# Reshaping an antibody against a putative DNA-binding protein

The target is a putative DNA-binding protein from Bacillaceae.

Target sequence: MDQERWGRRIKAYRKLKGYTQVEFSDAIGVSLSIVGEIERGKRKPTKEFLERTVETLGVPLVELEPPHEK

Starting antibody Fv, numbered sequentially along each chain: VH: QVQLVQSGAEVKKPGASVKVSCKASGYTFTADMINWMRQAPGQGLEWMGWINILNGLTTYADKFQGRVTFTLDTSISTAYMELSRLRSDDTAVYYCARKPFGPVKPRNSFDIWGQGTLVTVSS VL: DVVMTQSPLSLPVTLGQPASISCRSSQSLVEDDGISLLHWYLQKPGQSPQLLIYLVSNRFSGVPDRFSGSGSGTDFTLKISRVEAEDVGVYYCMQTLYRNYTFGQGTKLEIK

Predicted starting complex, target first:
Amino acid sequence: MDQERWGRRIKAYRKLKGYTQVEFSDAIGVSLSIVGEIERGKRKPTKEFLERTVETLGVPLVELEPPHEK
Amino acid sequence: QVQLVQSGAEVKKPGASVKVSCKASGYTFTADMINWMRQAPGQGLEWMGWINILNGLTTYADKFQGRVTFTLDTSISTAYMELSRLRSDDTAVYYCARKPFGPVKPRNSFDIWGQGTLVTVSS
Amino acid sequence: DVVMTQSPLSLPVTLGQPASISCRSSQSLVEDDGISLLHWYLQKPGQSPQLLIYLVSNRFSGVPDRFSGSGSGTDFTLKISRVEAEDVGVYYCMQTLYRNYTFGQGTKLEIK
């Protein structure tokens, strides 16, 4: 499912950039429970969430987006 | 030298507002959180909330929701805290403190504090 | 709100002796990645607070190695191996897991 793939990639890039989950939630202004649900694939990231993630982590959306199957 | 410099002491009457400034010097004011705390005379520390310098987002402690406003003027590297409808029990020293982002140590904590601003509320 | 309870509240110590300060939270401070979000500050007389220890056990830059932190979950300890005169002040623990960040009541350390 796309939201599980999104969650795994968001978590991977967050950790690569050296953020704890709480640091990340504070930096993007989204509650810790929502970040946790998104990373675990239980909630779909909104456009706004992704924009704030791109800005905060300095990772382009194309890098954050799960690869399409070929 | 990296520091946060706060505005001077203020004396206010009940019902007034106060606005405390917190100016950053010695570092770039672009990618931090500014947290606000207060300390009543002879008492402990109380967190009031934060403002994210990068995007202007705010979080206010429940106790202060509706009475406190955090703002920024990034052109002069300054954060502001405004507390309205002052009461005598708002008499305290008010502090700003920096909380750096992610990979920058120290993580998730306040590494630089302002010198404090005494606000006295009395009739 | 998460209640942070420090013990003791007053800590008279003989110069050169060890000191230990306890901090207990009413809720676990562990986040999903297994990190406890607990920090220690020192407020020396007439000064603003200064960071000592972040994330339980990490000494901030310039903090002497006689300061150490330990614990997890709900129970945390700050230790000073040999108290010096400049260690006088009020020590606070603080949690940053829950959005109403909360401090302990403070522990006043003084030389007897």
């Amino acid at each position: 499912m796309d939201q599980e793939r999104w969650g795994r990639r968001i978590k991977a890039y967050r950790k690569l950039k050296g953020y704890t989950q709480v640091e990340f939630s504070d930096a993007i202004g989204v509650s810790l429970s929502i970040v946790g649900e998104i990373e675990r694939g239980k909630r779909k990231p909104t456009k706004e969430f992704l924009e704030r993630t791109v800005e905060t982590l300095g990772v382009p959306l194309v890098e954050l987006e799960p690869p399409h199957e070929k | 030298q990296v520091q946060l410099v706060q505005s001077g002491a203020e004396v206010k009457k009940p019902g007034a507002s106060v606005k405390v400034s917190c100016k950053a010097s010695g570092y770039t004011f672009t990618a931090d959180m500014i947290n606000w705390m207060r300390q009543a005379p002879g008492q402990g520390l109380e967190w009031m909330g934060w403002i994210n310098i990068l995007n202007g987002l705010t979080t206010y402690a429940d106790k202060f929701q509706g009475r406190v406003t955090f703002t920024l003027d990034t052109s002069i590297s300054t954060a502001y805290m405004e507390l309205s409808r002052l009461r005598s029990d708002d008499t305290a020293v008010y502090y700003c403190a920096r909380k750096p982002f992610g990979p920058v140590k120290p993580r998730n904590s306040f590494d630089i504090w302002g010198q404090g601003t005494l606000v006295t509320v009395s009739s | 709100d998460v209640v942070m309870t420090q013990s003791p509240l007053s800590l008279p110590v003989t110069l050169g002796q060890p000191a230990s300060i306890s901090c207990r939270s009413s809720q676990s401070l562990v986040e999903d990645d297994g990190i406890s979000l607990l920090h220690w500050y020192l407020q020396k007389p007439g000064q603003s607070p200064q960071l000592l220890i972040y994330l339980v056990s990490n000494r901030f830059s310039g903090v002497p190695d006689r300061f150490s932190g330990s614990g997890s979950g709900t129970d945390f300890t700050l230790k000073i191996s040999r108290v010096e005169a400049e260690d006088v002040g009020v020590y606070y623990c603080m949690q940053t897991l829950y959005r109403n960040y909360t401090f302990g009541q403070g522990t006043k350390l003084e030389i007897k």

All structures and outcomes here come from computed predictions of the interface, not from measurements.

## Heavy L54->R, heavy P103->F and light D32->N

Heavy L54 rests against target E55, and heavy P103 grazes target K17, G18 and Y19. Light D32 lies against target Q21 and forms a salt bridge with target R40. What follows from adding a positive charge and an aromatic ring while removing an acid?

Prediction: Computed binding is about the same, so the starting design stays. Heavy R54 still lies against target E55, and heavy F103 meets target K17 and Y19. Light N32 hydrogen-bonds to target Q21 but lacks the salt bridge. Gains and losses may cancel.

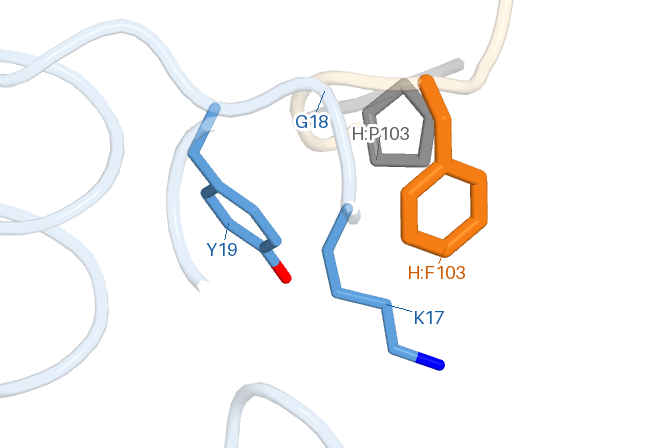
Heavy P103->F beside target K17, G18 and Y19, with the old side chain gray, the new one orange and target residues blue. Dashes in these pictures mark polar contacts in a single prediction; the description keeps to bonds found in a majority of the models.

## Heavy K99->Q

Heavy K99, in CDR-H3, forms a salt bridge with target D26. Can neutral glutamine stand in for it?

Prediction: Predicted affinity is lower, and the swap is dropped. The variant has no reliably modelled placement on the target. Glutamine cannot balance the charge of target D26, which is the likely cost.

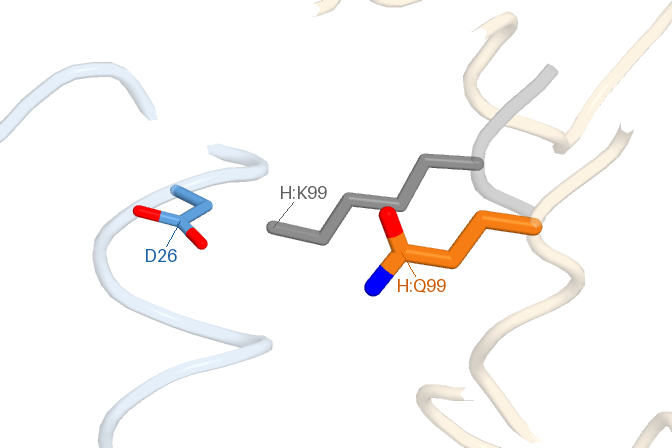
Heavy K99->Q beside target D26.

## Heavy W50->N

Heavy W50, in CDR-H2, also presses against target D26. How much does trading its large ring for a small amide matter?

Prediction: Computed binding hardly moves, and the tryptophan stays. Heavy N50 makes no lasting contact with the target, suggesting that the ring's packing contributes little.

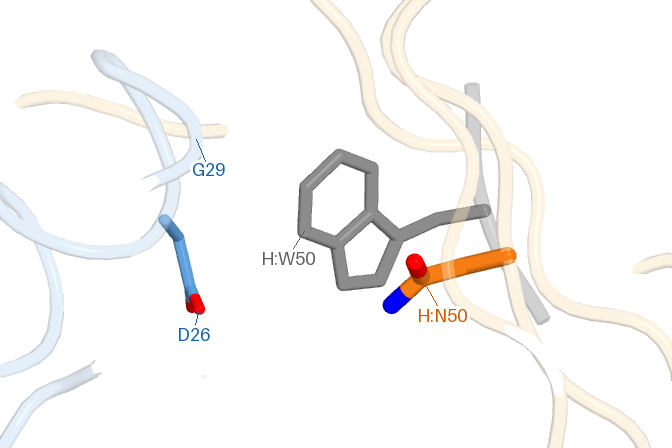
Heavy W50->N with target D26 and G29.

## Light L37->Y

Light L37, in CDR-L1, sits against target V22. What happens with a longer aromatic side chain that ends in a hydroxyl?

Prediction: Predicted affinity increases greatly, making this the best design so far. Light Y37 keeps the packing on target V22 and adds a hydrogen bond to target T20. Elsewhere, heavy N108 bonds to target E23 through its side chain instead of its backbone, and light D32 lets go of target Q21 and R40. Tyrosine probably suits this spot because its ring covers the nonpolar valine while its hydroxyl reaches the polar threonine.

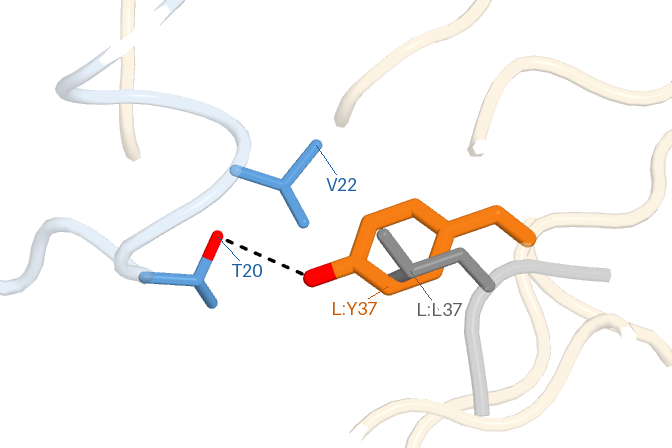
Light L37->Y with target T20 and V22.

## Heavy M33->F, light E31->D and light L97->F

Heavy M33 leans on target D26, light E31 lies against target L32, and light L97 only brushes target V22. How do two phenylalanines and a shorter acid fare?

Prediction: Computed binding goes up, and all three swaps are carried forward. Heavy F33 stays against target D26, light D31 skims target T20 and Q21, and light F97 settles against target V22 and L32. Light D32 gains packing and hydrogen bonds with target Q21, while heavy CDR-H2 loses contacts with target A27 and E55. Covering the target's nonpolar side chains with a ring is a plausible benefit, but no swap can be credited alone.

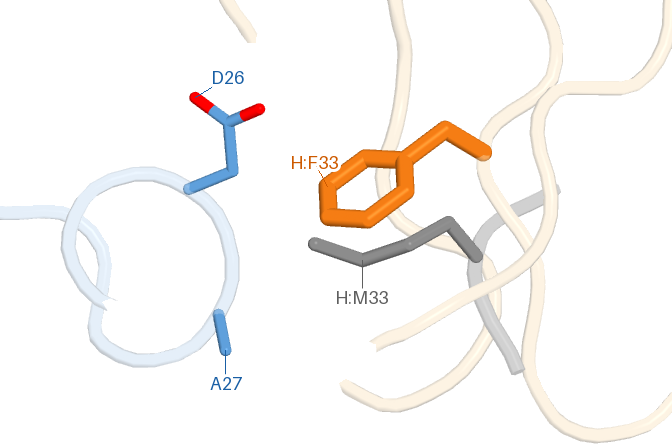
Heavy M33->F with target D26 and A27.

## Heavy G102->S, heavy N108->S and light D31->G

These residues make only glancing contacts: heavy G102 with target Y19 and E23, heavy N108 with target V22, E23 and D26, and light D31 with target T20 and Q21. Are such positions free to change?

Prediction: Predicted affinity decreases sharply, and the variant is set aside. No dependable bound arrangement emerges, so contacts cannot explain the result. Removing one glycine and introducing another may alter the shapes the loops prefer.

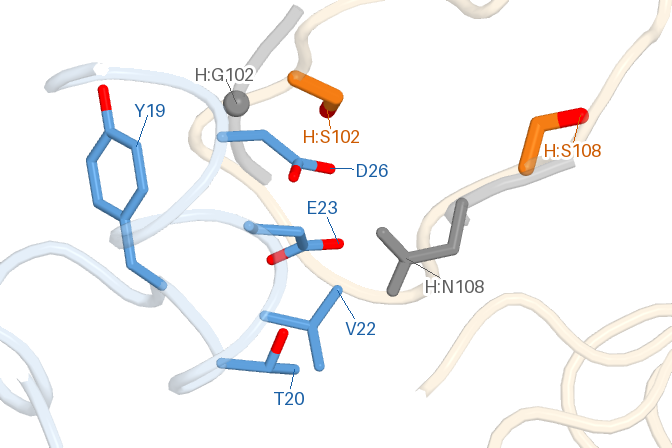
Heavy N108->S and G102->S laid onto the earlier design's pose, with target Y19, T20, V22, E23 and D26.

## Heavy F110->L

Heavy F110, in CDR-H3, has no persistent contact with the target. Does a smaller nonpolar residue here make a difference?

Prediction: The swap is expected to hurt binding and is not kept. Heavy L110 also stays clear of the target, but light D32 loses its backbone hydrogen bond to target Q21. The phenylalanine may support the binding loops from within the antibody.

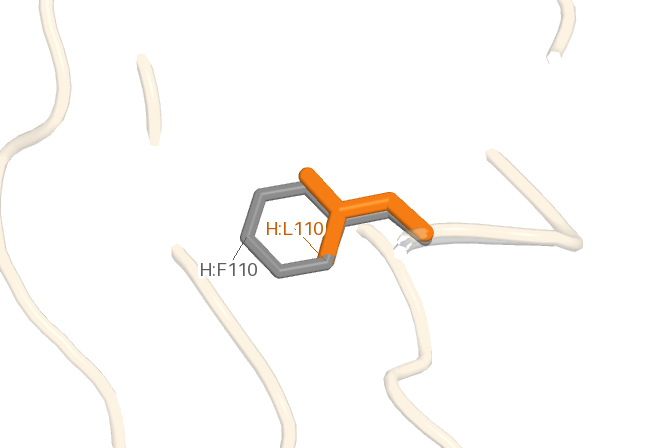
Heavy F110->L, with no target residue near enough to draw.

## Heavy G102->I and light T96->V

Heavy G102 skims target Y19 and E23, and light T96 just reaches target V22. What do branched, nonpolar side chains do at these positions?

Prediction: Computed binding goes down steeply, and neither swap is retained. The antibody adopts a different pose, with heavy I102 making no stable contact and light V96 grazing target T20 and E23. The earlier fit may need glycine's small size or flexibility, though the light swap could also contribute.

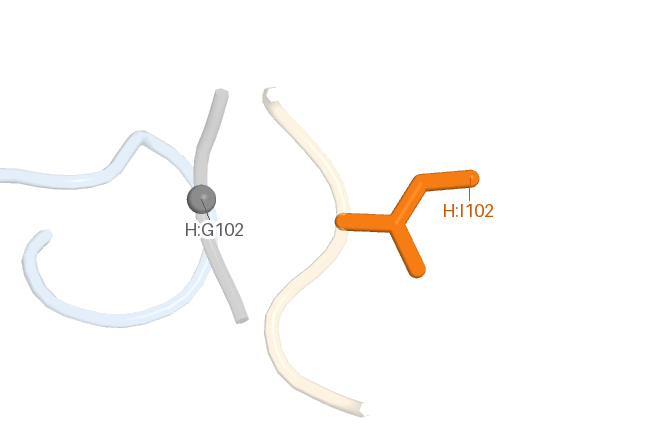
Heavy G102->I, with the old binder laid onto the new pose and no target residue near enough to draw.

## Light Y37->E

Light Y37 hydrogen-bonds to target T20 and lies against target T20 and V22. Can glutamate, which also accepts hydrogen bonds, do the same job?

Prediction: Predicted affinity is much lower, so tyrosine stays. Light E37 still meets target V22 but loses both the bond and the packing with target T20. Like the original leucine, it leaves the threonine unengaged, and placing a charge against valine probably adds a penalty.

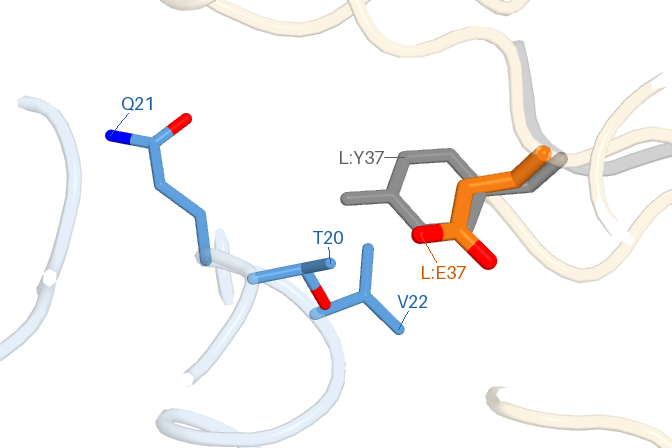
Light Y37->E with target T20, Q21 and V22.

## Heavy P103->G, light D32->S and light Y37->F

Heavy P103 now rests on target G18 and Y19. Light D32 hydrogen-bonds to target Q21 and pairs with target R40, while light Y37 bonds to target T20 and covers target V22. What comes of trimming all three side chains?

Prediction: Predicted affinity decreases by a wide margin, and the variant is discarded. Heavy G103 makes a backbone-to-backbone hydrogen bond with target G18, but light S32 scarcely reaches target Q21, and light F37 keeps its packing without the hydrogen bond. Light D33 loses salt bridges to target K11 and R14, and heavy-chain contacts rearrange around target A27 and E55. The light chain's lost polar contacts are a likely cause, although a more flexible CDR-H3 may matter too.

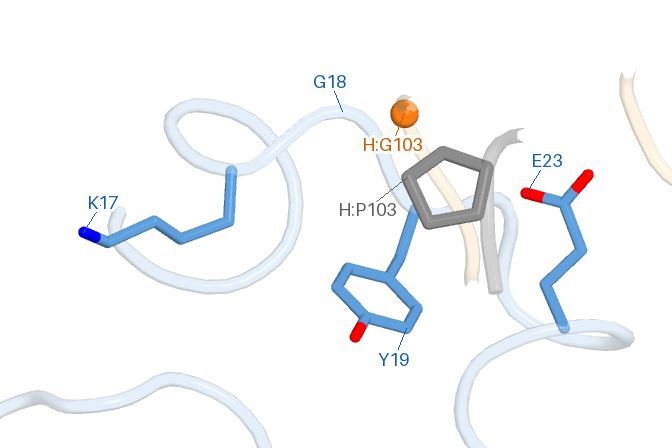
Heavy P103->G with target K17, G18, Y19 and E23.

## Heavy K99->R and light S36->T

Heavy K99 pairs with target D26, while light S36 has no regular target partner. How does the design respond to two conservative swaps?

Prediction: Computed binding goes down, leaving the best design so far unchanged. Heavy R99 keeps the salt bridge and also presses against target D26, and light T36 stays off the target. These contacts do not explain the decline, though arginine's broader tip may fit less comfortably.

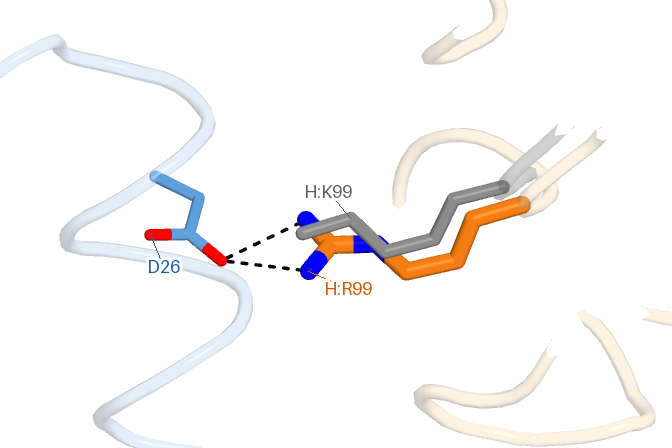
Heavy K99->R beside target D26.

## Heavy K99->R, heavy F101->L and heavy G102->L

Within CDR-H3, heavy K99 bridges to target D26, heavy F101 covers target A27, and heavy G102 brushes target Y19 and E23. What if the loop carries an arginine and two leucines instead?

Prediction: Together the swaps are expected to hurt binding, and none is kept. The pose shifts, with heavy R99 now pairing with target E23 and bonding to the backbone of target G18. Heavy L101 lies against target K17, and heavy L102 grazes target L16. Light R99 picks up target D26, while light D32 loses target Q21. The new contacts apparently fail to repay those given up.

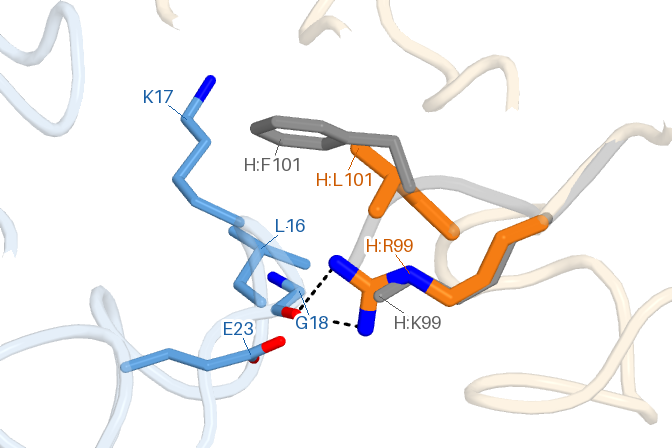
Heavy F101->L and K99->R with target L16, K17, G18 and E23, the old binder laid onto the new pose.

## Light S36->T and light Y101->R

Light S36 makes no lasting target contact, and light Y101, in CDR-L3, now only grazes target D26. What does another positive charge near that acid bring?

Prediction: Predicted affinity is higher, and both swaps join the best design so far. Light R101 forms a salt bridge with target D26 alongside heavy K99, and heavy N52 regains its hydrogen bond to the backbone of target A27. Light T36 has no target partner, so the added charge pair is the likelier explanation, though neither swap is tested alone.

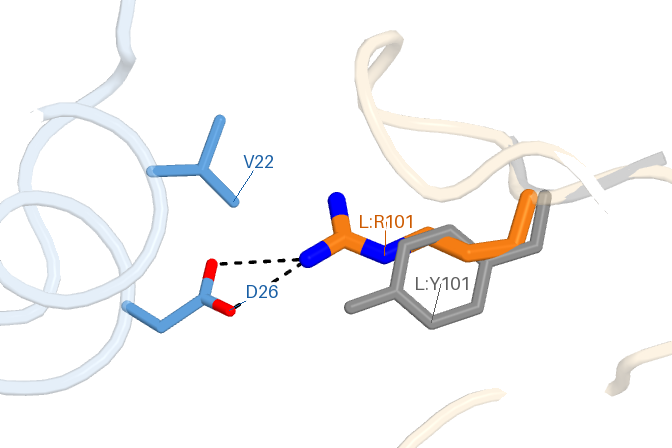
Light Y101->R with target V22 and D26.

## Heavy L54->R and light R99->N

Neither heavy L54 nor light R99 consistently touches the target at this stage. Does adding an arginine at one site and removing it at the other change anything?

Prediction: Predicted affinity is essentially level, and the swaps are not adopted. Heavy R54 hydrogen-bonds to the backbone of target E55, while light N99 remains out of contact. A bond at the rim may gain little over bonding to water.

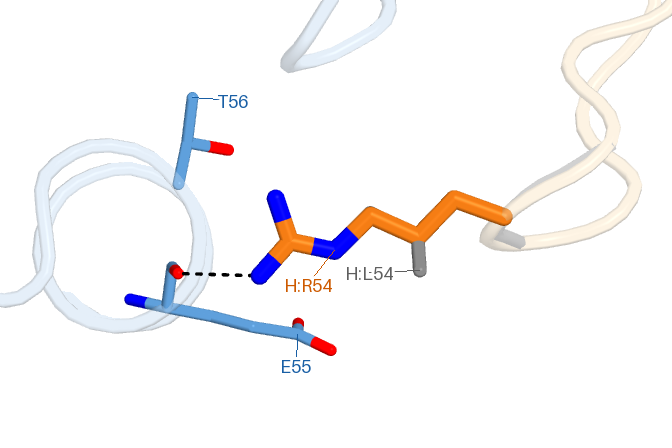
Heavy L54->R with target E55 and T56.

## Heavy G102->L, light R99->N and light N100->P

Heavy G102 lightly touches target Y19 and E23, while light R99 and N100 have no stable target contacts. How do a bulkier CDR-H3 and a stiffer, less charged CDR-L3 fare?

Prediction: Computed binding goes down, and the variant is left behind. Heavy L102 merely skims target Y19, and the new light residues stay off the target, although light F97 gains packing on target V22. The contacts show no clear cause, but replacing glycine or adding proline may strain a loop.

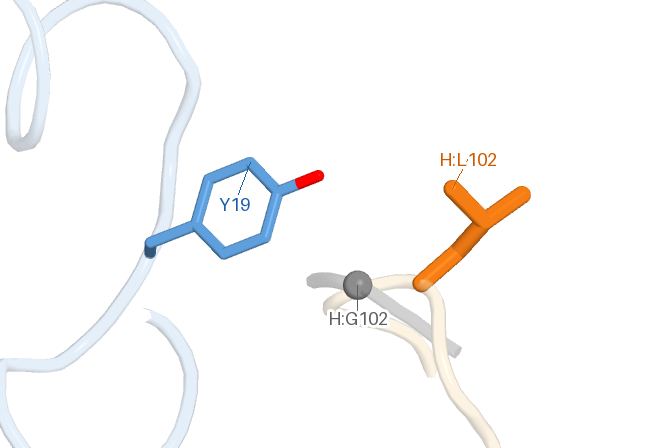
Heavy G102->L beside target Y19.

## Heavy F101->V, heavy G102->L and heavy S109->A

Heavy F101 rests on target A27, heavy G102 brushes target Y19 and E23, and heavy S109 has no regular target partner. What results from redistributing bulk along this loop?

Prediction: Predicted affinity is far lower, and the swaps are dropped. In a shifted pose, heavy V101 grazes target L16, K17 and G18, and heavy L102 lies against target L16. Heavy F33 moves from target D26 to Y19, heavy K99 loses its salt bridge to target D26, and heavy N52 loses its bond to target A27. The altered loop probably pulls the heavy chain away from these anchors.

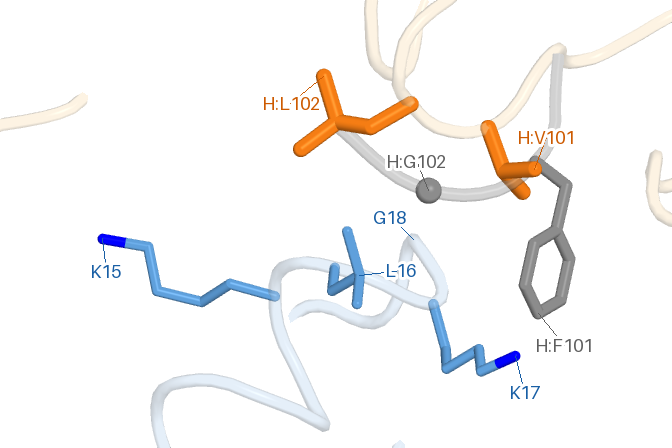
Heavy F101->V and G102->L with target K15, L16, K17 and G18, the old binder laid onto the new pose.

## The resulting design and what the target favors

The best design overall carries heavy M33->F and light E31->D, S36->T, L37->Y, L97->F and Y101->R. Its predicted affinity is far higher than that of the starting design, and its interface is modelled with confidence.

Final sequence: VH: QVQLVQSGAEVKKPGASVKVSCKASGYTFTADFINWMRQAPGQGLEWMGWINILNGLTTYADKFQGRVTFTLDTSISTAYMELSRLRSDDTAVYYCARKPFGPVKPRNSFDIWGQGTLVTVSS VL: DVVMTQSPLSLPVTLGQPASISCRSSQSLVDDDGITYLHWYLQKPGQSPQLLIYLVSNRFSGVPDRFSGSGSGTDFTLKISRVEAEDVGVYYCMQTFYRNRTFGQGTKLEIK

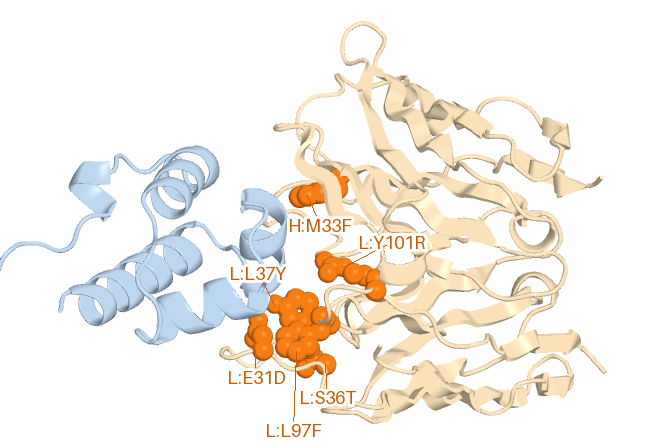
The whole final complex, with the target pale blue, the binder pale orange and side chains that differ from the start as orange spheres.

The predictions favor matching the target's charges patch by patch. Target D26 takes lysine at heavy 99 and arginine at light 101, and target E23 pairs with heavy R107. The target's basic residues take acids, with light D32 facing target R40 and light D33 facing target K11, R14 and K15.

They also favor aromatic rings over nonpolar spots. The clearest case is tyrosine at light 37, which both covers target V22 and hydrogen-bonds to target T20. Light F97 on target L32 and heavy F101 on target A27 fit the pattern, though neither is tested alone. Heavy 50 and 54 appear more tolerant.

The predictions argue against replacing heavy K99, putting an acid at light 37, stripping polar groups from CDR-L1 or shrinking heavy F110. They also favor keeping glycine at heavy 102: it hardly touches the target, yet computed binding goes down in every variant that replaces it, always alongside other swaps.